# A nanobody against a PucR helix-turn-helix domain protein

## The starting interface

The starting nanobody sat against a helical surface of a PucR C-terminal helix-turn-helix domain-containing protein from Actinomycetes, mainly through CDR2 and CDR3. All structures and binding effects described here came from prediction, not from laboratory tests.

Target sequence: MLDVATQFNDVGIFDLNDLGLRVAMAGEPELGTLLVQRYLAPVNVQGDFGTELITTLREYFVAERQIARAARKLGIHPNSMRYRLHRFEEIVDVSLEDPKVLTELWWALEYAYVHQNDVRIAVE

Starting nanobody: EVQLLESGGGLVQPGGSLRLSCAASGRTFSDYTMGWFRQAPGKGREFVATILSLTKKPYYGDSVKGRFTISRDNSKNTAYLQMNSLRAEDTAVYYCAALDSDSWLVGDKDYYDYWGQGTQVTVSS

Computed backbone of the complex, before any changes:
């Protein structure tokens, strides 16, 4: 339990009270792997544009799915934001209006953030 | 740990076909995401195709979509790359690679853990 809390706190996000569902993520690596393969791997093969899409999706969730707020934070026009979200839907063949998709995508993004940072630190 | 050995390379005419094989030895093959990369003379290593360990779905680089097909046979510990409608620009050393993690960074050569020695494919008249 403390190891999980330290892992998330090292990325500068929250205290222990905010860990909630993230504690479950640490205990479910097989689910995490499945979800990142389903939602993020198809995007990663797009190269630099794929990296851009991942960043866009993260800001979309931070902005509570408000396009104008996310676009402002990214420094892009709202139409560019809509384009990127549509491209993601096409690449993964899902709808961002589907609550199941939103839940699984959020899980994938959070799991990848923690796991990617750990992988990069270990490799370096 | 896994060791990878590519085979099936060779000389082929434009428009022809080749099938590359990547035999894996060592630990359980089914746990790996498998990828193919290629390196043409004077260029860096380019992503060609990947087939994911859990979803089993294949993905392709733009230059080979519709012409190449990646597949795997877990009972034979082998990944395959069927290359059709070959062009001169497909000439390269083709490398098989394995990703021993739950990573989603499957298009990025720097994250693949294990590599074969490569097999030459030459497309020429």
């Amino acid at each position: 339990m403390l190891d999980v809390a330290t892992q998330f706190n090292d990325v500068g996000i929250f205290d222990l009270n905010d860990l909630g569902l993230r504690v479950a993520m640490a205990g479910e690596p097989e689910l995490g792997t499945l979800l990142v393969q389903r939602y993020l791997a198809p995007v990663n093969v797009q190269g630099d544009f794929g990296t851009e899409l991942i960043t866009t999706l993260r800001e979309y969730f931070v902005a509570e799915r408000q396009i104008a707020r996310a676009a402002r934070k990214l420094g892009i026009h709202p139409n560019s934001m809509r384009y990127r979200l549509h491209r993601f839907e096409e690449i993964v063949d899902v709808s961002l209006e589907d609550p199941k998709v939103l839940t699984e995508l959020w899980w994938a993004l959070e799991y990848a953030y923690v796991h990617q940072n750990d992988v990069r630190i270990a490799v370096e | 740990e896994v060791q990878l050995l590519e085979s099936g390379g060779g000389l082929v005419q434009p428009g022809g076909s080749l099938r590359l094989s990547c035999a894996a030895s060592g630990r359980t093959f089914s746990d790996y995401t498998m990828g193919w990369f290629r390196q043409a003379p004077g260029k860096g290593r380019e992503f060609v195709a990947t087939i994911l360990s859990l979803t089993k779905k294949p993905y392709y680089g733009d230059s080979v979509k519709g012409r190449f097909t990646i597949s795997r046979d877990n009972s034979k510990n082998t990944a395959y790359l069927q290359m059709n409608s070959l062009r001169a620009e497909d000439t390269a050393v083709y490398y098989c690679a394995a990703l021993d993690s739950d990573s989603w960074l499957v298009g990025d050569k720097d994250y693949y853990d294990y590599w074969g020695q490569g097999t030459q494919v030459t497309v020429s008249s």

Numbering is sequential along each chain, not by an antibody scheme. In the binder's CDR2, residues 52 to 55 gathered around target Q37, while binder Y59 and framework F47 met target V45. In CDR3, W104 lay against a largely nonpolar patch including target V36, L40, I54 and A112. Binder V106 and G107 made backbone hydrogen bonds with target N44.

Each candidate was made from, and compared with, the best design so far, called the reference.

## CDR3 and the neighbouring CDR2 contacts

Candidate 1 combined L52F, D102K and W104Y. L52 had touched target Q37 and A41, D102 had met target T33 and hydrogen-bonded to target Y111, and W104 had covered the nonpolar patch. The set was predicted to be detrimental to binding and was dropped. F52 added target P42, K102 touched target Y111 without the bond, and Y104 exchanged target V36 for Q116. Binder S101 gained a backbone bond to target Q37. These mixed changes singled out no cause.

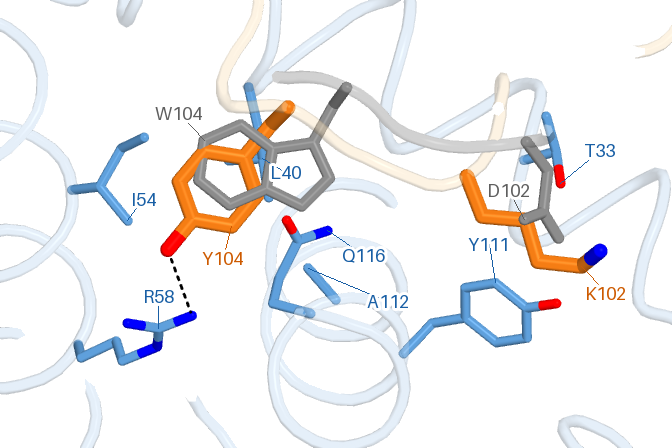
W104Y and D102K near target L40, Y111 and Q116, with old side chains gray, new ones orange and target residues blue. Dashes in these pictures mark polar contacts in a single prediction; the text goes by what most predictions agree on, which may be fewer bonds.

Candidate 2 carried S53D, D102P and G107L. The old residues had hydrogen-bonded to target Q37, Y111 and N44, respectively. The substitutions left the nanobody a far weaker predicted binder, and the reference stood. It could not be placed reliably on the target. Adding a rigid proline while removing a flexible glycine may have distorted CDR3.

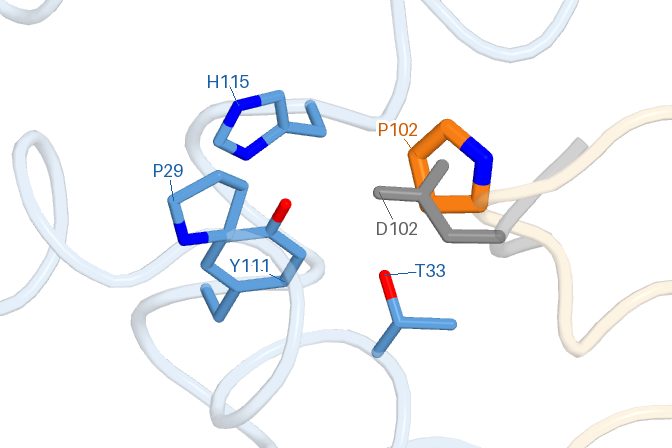
D102P with target P29, T33, Y111 and H115.

Candidate 3 introduced D102N, S103N and K109S. Only D102 had made persistent contacts, with target T33 and Y111. Per the model, the combination probably enhanced recognition, and it became the reference. N102 kept target T33 but lost the bond to Y111, while binder N103 and S109 made no lasting contact. Binder S101 gained a backbone bond to target Q37. The loop may have settled better, although that bond had also appeared in candidate 1 and could not alone explain the gain.

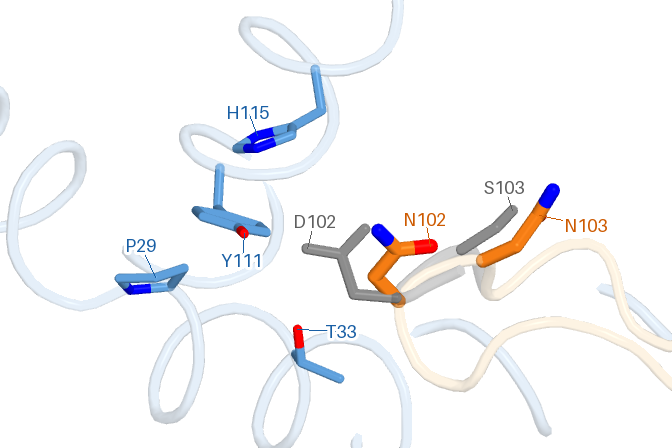
D102N and S103N with target P29, T33, Y111 and H115.

Candidate 4 tried L52F, V106W and G107D. L52 had touched target Q37 and A41, V106 had also met A41, and both V106 and G107 had made backbone bonds to target N44. These changes were predicted to be highly detrimental and were discarded. No dependable binding arrangement emerged. A bulky indole beside a new carboxylate may have been too much for a segment lying so close to the target helix.

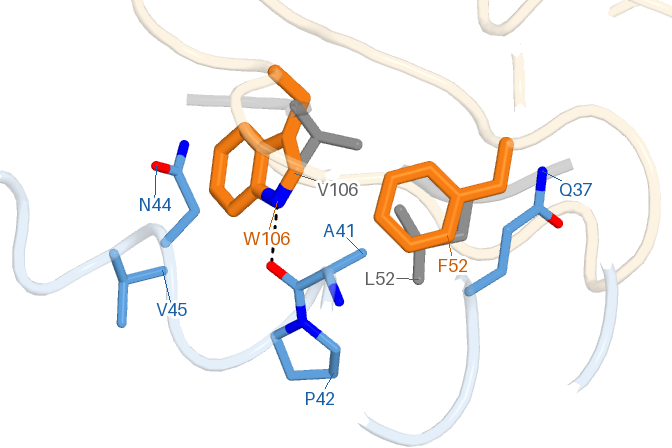
V106W and L52F with target Q37, A41, P42 and N44.

Candidate 5 combined T33Y in the binder's CDR1 with Y59V and L105Y. Binder T33 had grazed target Q37, Y59 had covered target P42 and V45, and L105 had rested on target N44. The result was a much weaker binder in the prediction, and it was not kept. Y33 hydrogen-bonded to target Q37, but V59 reached only target V45, Y105 merely brushed target N44 and R120, and W104 lost target A41. The lost packing plausibly outweighed the new bond.

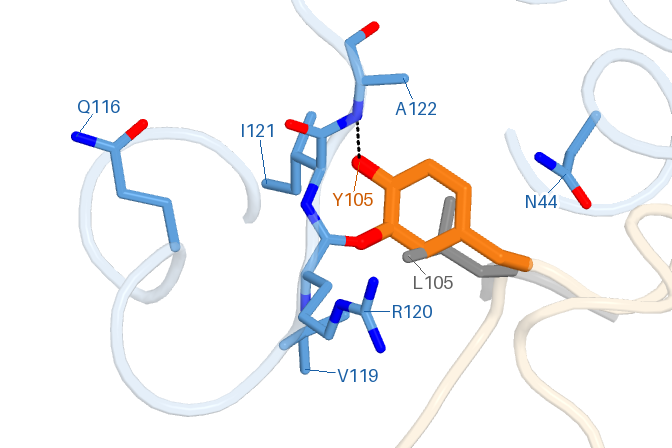
L105Y with target N44, Q116 and R120.

Candidate 6 carried S53D, D100S and N102D. S53 had hydrogen-bonded to target Q37, N102 had touched target T33, and D100 had lacked a stable partner. Per the model, recognition probably remained about the same, so the reference was retained. D53 preserved the bond, while D102 only skimmed target T33. Aspartate can accept a hydrogen bond from a glutamine amide, which may explain its apparent tolerance at position 53.

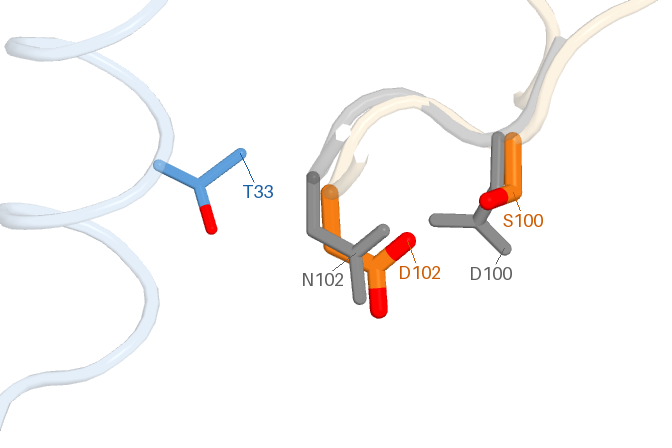
N102D and D100S with target T33.

## CDR2 along the target helix

Candidate 7 introduced L52R, Y59S and S101R. L52 and Y59 had together covered target Q37, A41, P42 and V45, and S101 had made a backbone bond to target Q37. The trio was predicted to harm binding severely and was set aside. The complex had no trustworthy geometry. Long, charged arginines probably fitted this snug surface poorly, and serine offered little to replace the aromatic ring.

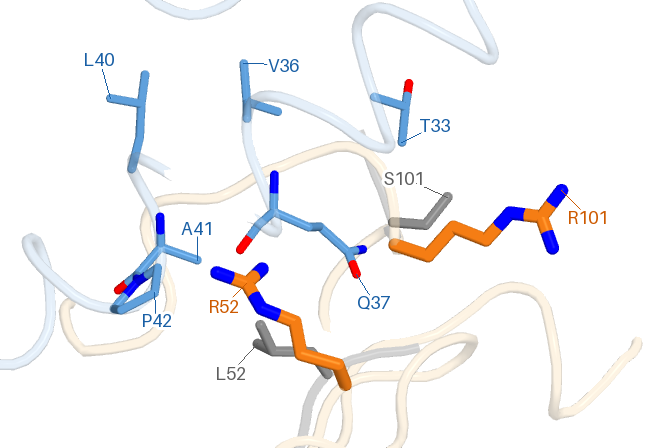
S101R and L52R laid onto the earlier design's pose, with target T33, Q37, A41 and P42.

Candidate 8 paired Y59L with N102T. Y59 had lain against target P42 and V45, and N102 against target T33. The pair made the nanobody a stronger predicted binder, and both substitutions were carried forward. L59 added target A41 to the tyrosine's contacts, while T102 only brushed target T33 and V36. Branched, nonpolar leucine seemed to suit this small hydrophobic surface, although its effect was not isolated.

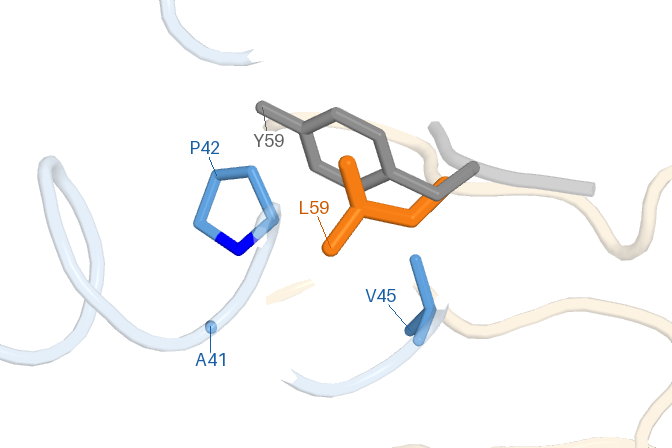
Y59L with target A41, P42 and V45.

Candidate 9 combined T55I with the reversal L59Y. T55 had touched target Q37 and R38, with a backbone bond to Q37, and L59 had spanned target A41, P42 and V45. The model indicated that recognition was probably impaired, and the reference stayed. I55 lost the bond and made only glancing contacts, while Y59 gave up target A41. Either loss could have contributed.

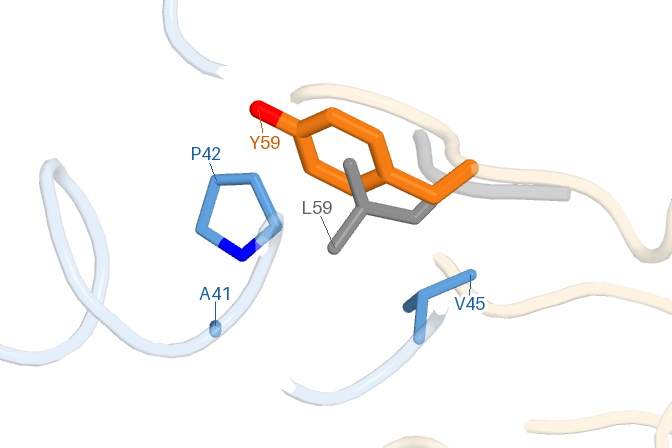
L59Y with target A41, P42 and V45.

Candidate 10 tried T55D and K57L. T55 had engaged target Q37 and R38, whereas K57 had scarcely reached target P42. The pair was predicted to be detrimental and was dropped. L57 remained marginal, and D55 had no persistent contact. Binder S53 and L54 also lost their bonds to target Q37, and L54 left target T33. A carboxylate at position 55 may have unsettled the whole CDR2 turn.

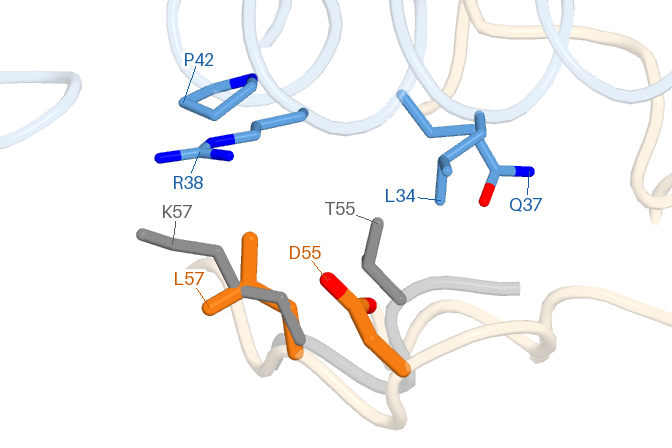
T55D and K57L with target L34, Q37, R38 and P42.

## The CDR3 loop and the surface around target N44 and V45

Candidate 11 carried S101N, L105P and G107I. S101 and G107 had made backbone bonds to target Q37 and N44, respectively, and L105 had leaned on target N44. The changes left a weaker binder by prediction and were not kept. I107 retained its bond and added packing against target N44 and V45. However, N101 traded its bond for contact with target T33, P105 hardly met target N44, and V106 lost target A41. Restricting the loop's backbone may have cost more than the added packing returned.

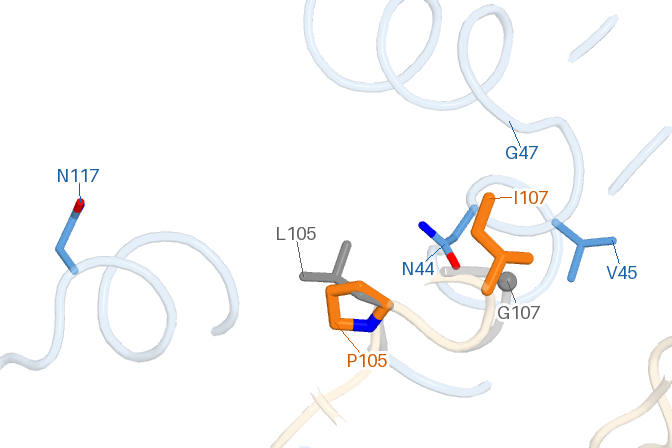
G107I and L105P with target N44 and V45.

Candidate 12 paired L59M with S101A. L59 had covered target A41, P42 and V45, and S101 had made its backbone bond to target Q37. Per the model, the pair probably impaired recognition, leaving the reference unchanged. Both new residues kept the same partners, so the contacts did not explain the decline.

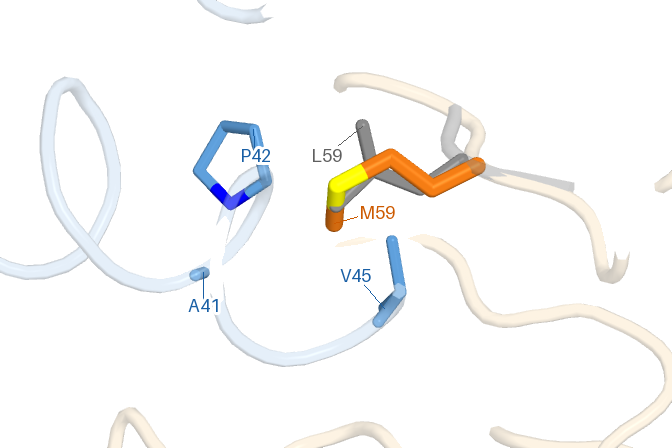
L59M with target A41, P42 and V45.

Candidate 13 introduced S53N, V106N and Y111F. S53 had bonded to target Q37, V106 had engaged target A41 and N44, and the binder's own Y111 had made no regular contact. The set was predicted to be strongly detrimental and was discarded. N53 kept its bond and F111 stayed uninvolved. N106 still touched target A41 but lost the backbone bond to N44, while S101 lost its bond to target Q37 and W104 left target L40. A polar residue at position 106 may have shifted CDR3.

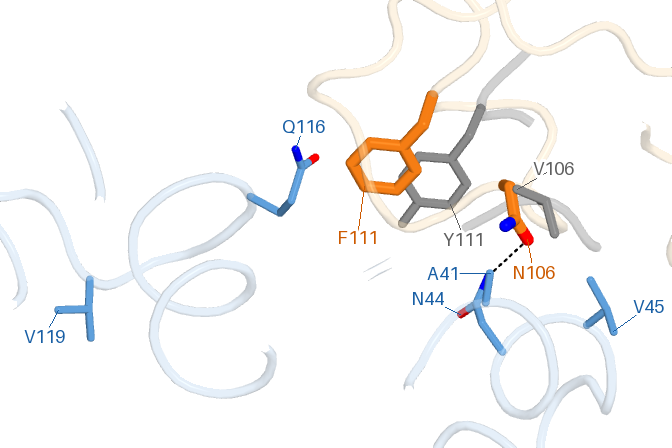
V106N and binder Y111F with target A41, N44, V45 and Q116.

Candidate 14 combined S101G, W104Y and L105R. S101 had made a backbone bond to target Q37, W104 had occupied the nonpolar patch, and L105 had touched target N44. Together they yielded a stronger predicted binder, which became the reference. G101 kept the bond, Y104 exchanged target A41 for Q116, and R105 held target N44 while hydrogen-bonding to Q116. Binder L54 and T55 lost their packing against target Q37. Arginine's reach and polar tip may have helped, but no substitution could be credited alone, and W104Y had also been part of the lower-ranked candidate 1.

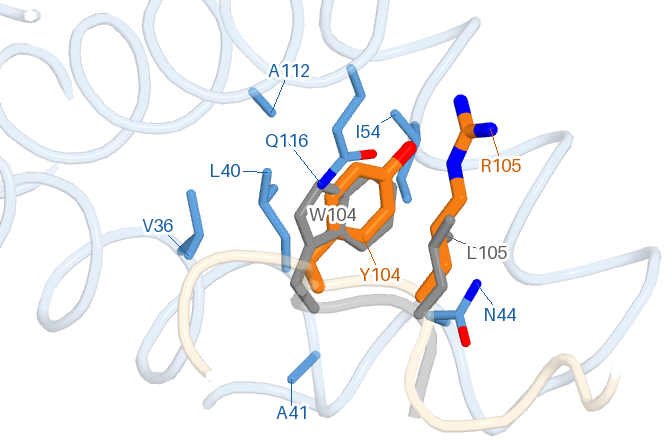
W104Y and L105R with target V36, L40, N44, I54, A112 and Q116.

Candidate 15 paired L59V with T102Y. L59 had spanned target A41, P42 and V45, while T102 had lightly touched target T33, V36, Y111 and Q116. Per the model, recognition probably suffered greatly, and the reference stood. V59 retained only target V45, and Y102 lay against target H115 and V119. As in candidate 5, valine seemed too short for its surface, though the bulky tyrosine may also have contributed.

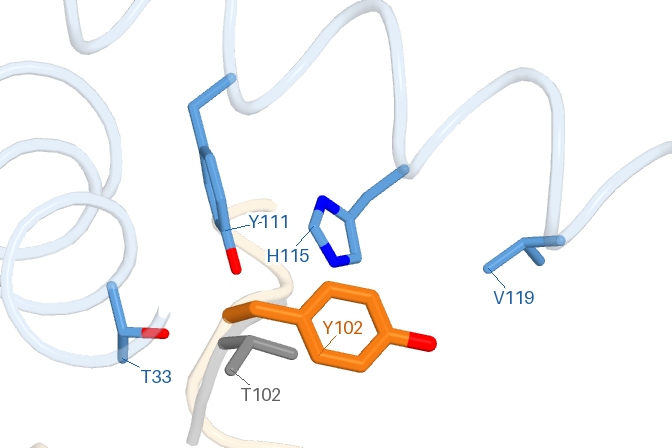
T102Y with target T33, Y111, H115 and V119.

## The whole interface

Candidate 14 was the best design, predicted to bind far better than the start and with a confidently modelled interface. It carried Y59L, S101G, D102T, S103N, W104Y, L105R and K109S.

Final sequence: EVQLLESGGGLVQPGGSLRLSCAASGRTFSDYTMGWFRQAPGKGREFVATILSLTKKPLYGDSVKGRFTISRDNSKNTAYLQMNSLRAEDTAVYYCAALDGTNYRVGDSDYYDYWGQGTQVTVSS

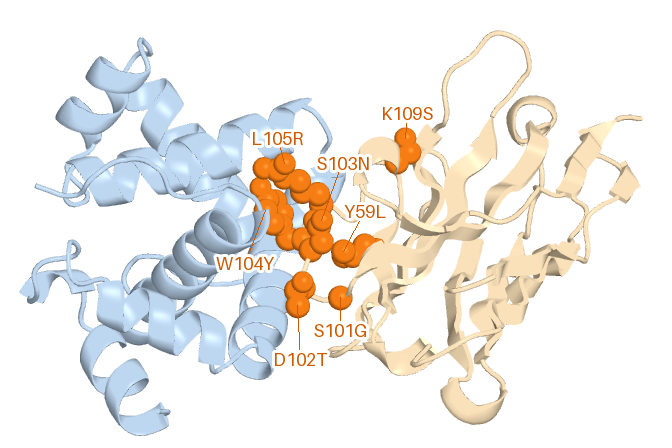
The final complex, with the target pale blue, the binder pale orange and side chains that differ from the start as orange spheres.

The predictions favored a binder that surrounded target Q37 with hydrogen bonds, from S53 and through backbone bonds at positions 54, 55 and 101. They favored nonpolar packing from binder F47, L52 and L54, with leucine at 59 spanning target A41, P42 and V45. In CDR3, the preferred arrangement had an aromatic ring at 104 on the nonpolar patch, polar N103 and R105 bonding to target Q116, and V106 and G107 holding the backbone against target N44.

Disfavored combinations included those with short side chains at binder position 59, larger ones at 52 or 107, replacements for T55 or V106, or prolines in CDR3. Because every candidate changed several residues, these preferences remained inferences about individual positions.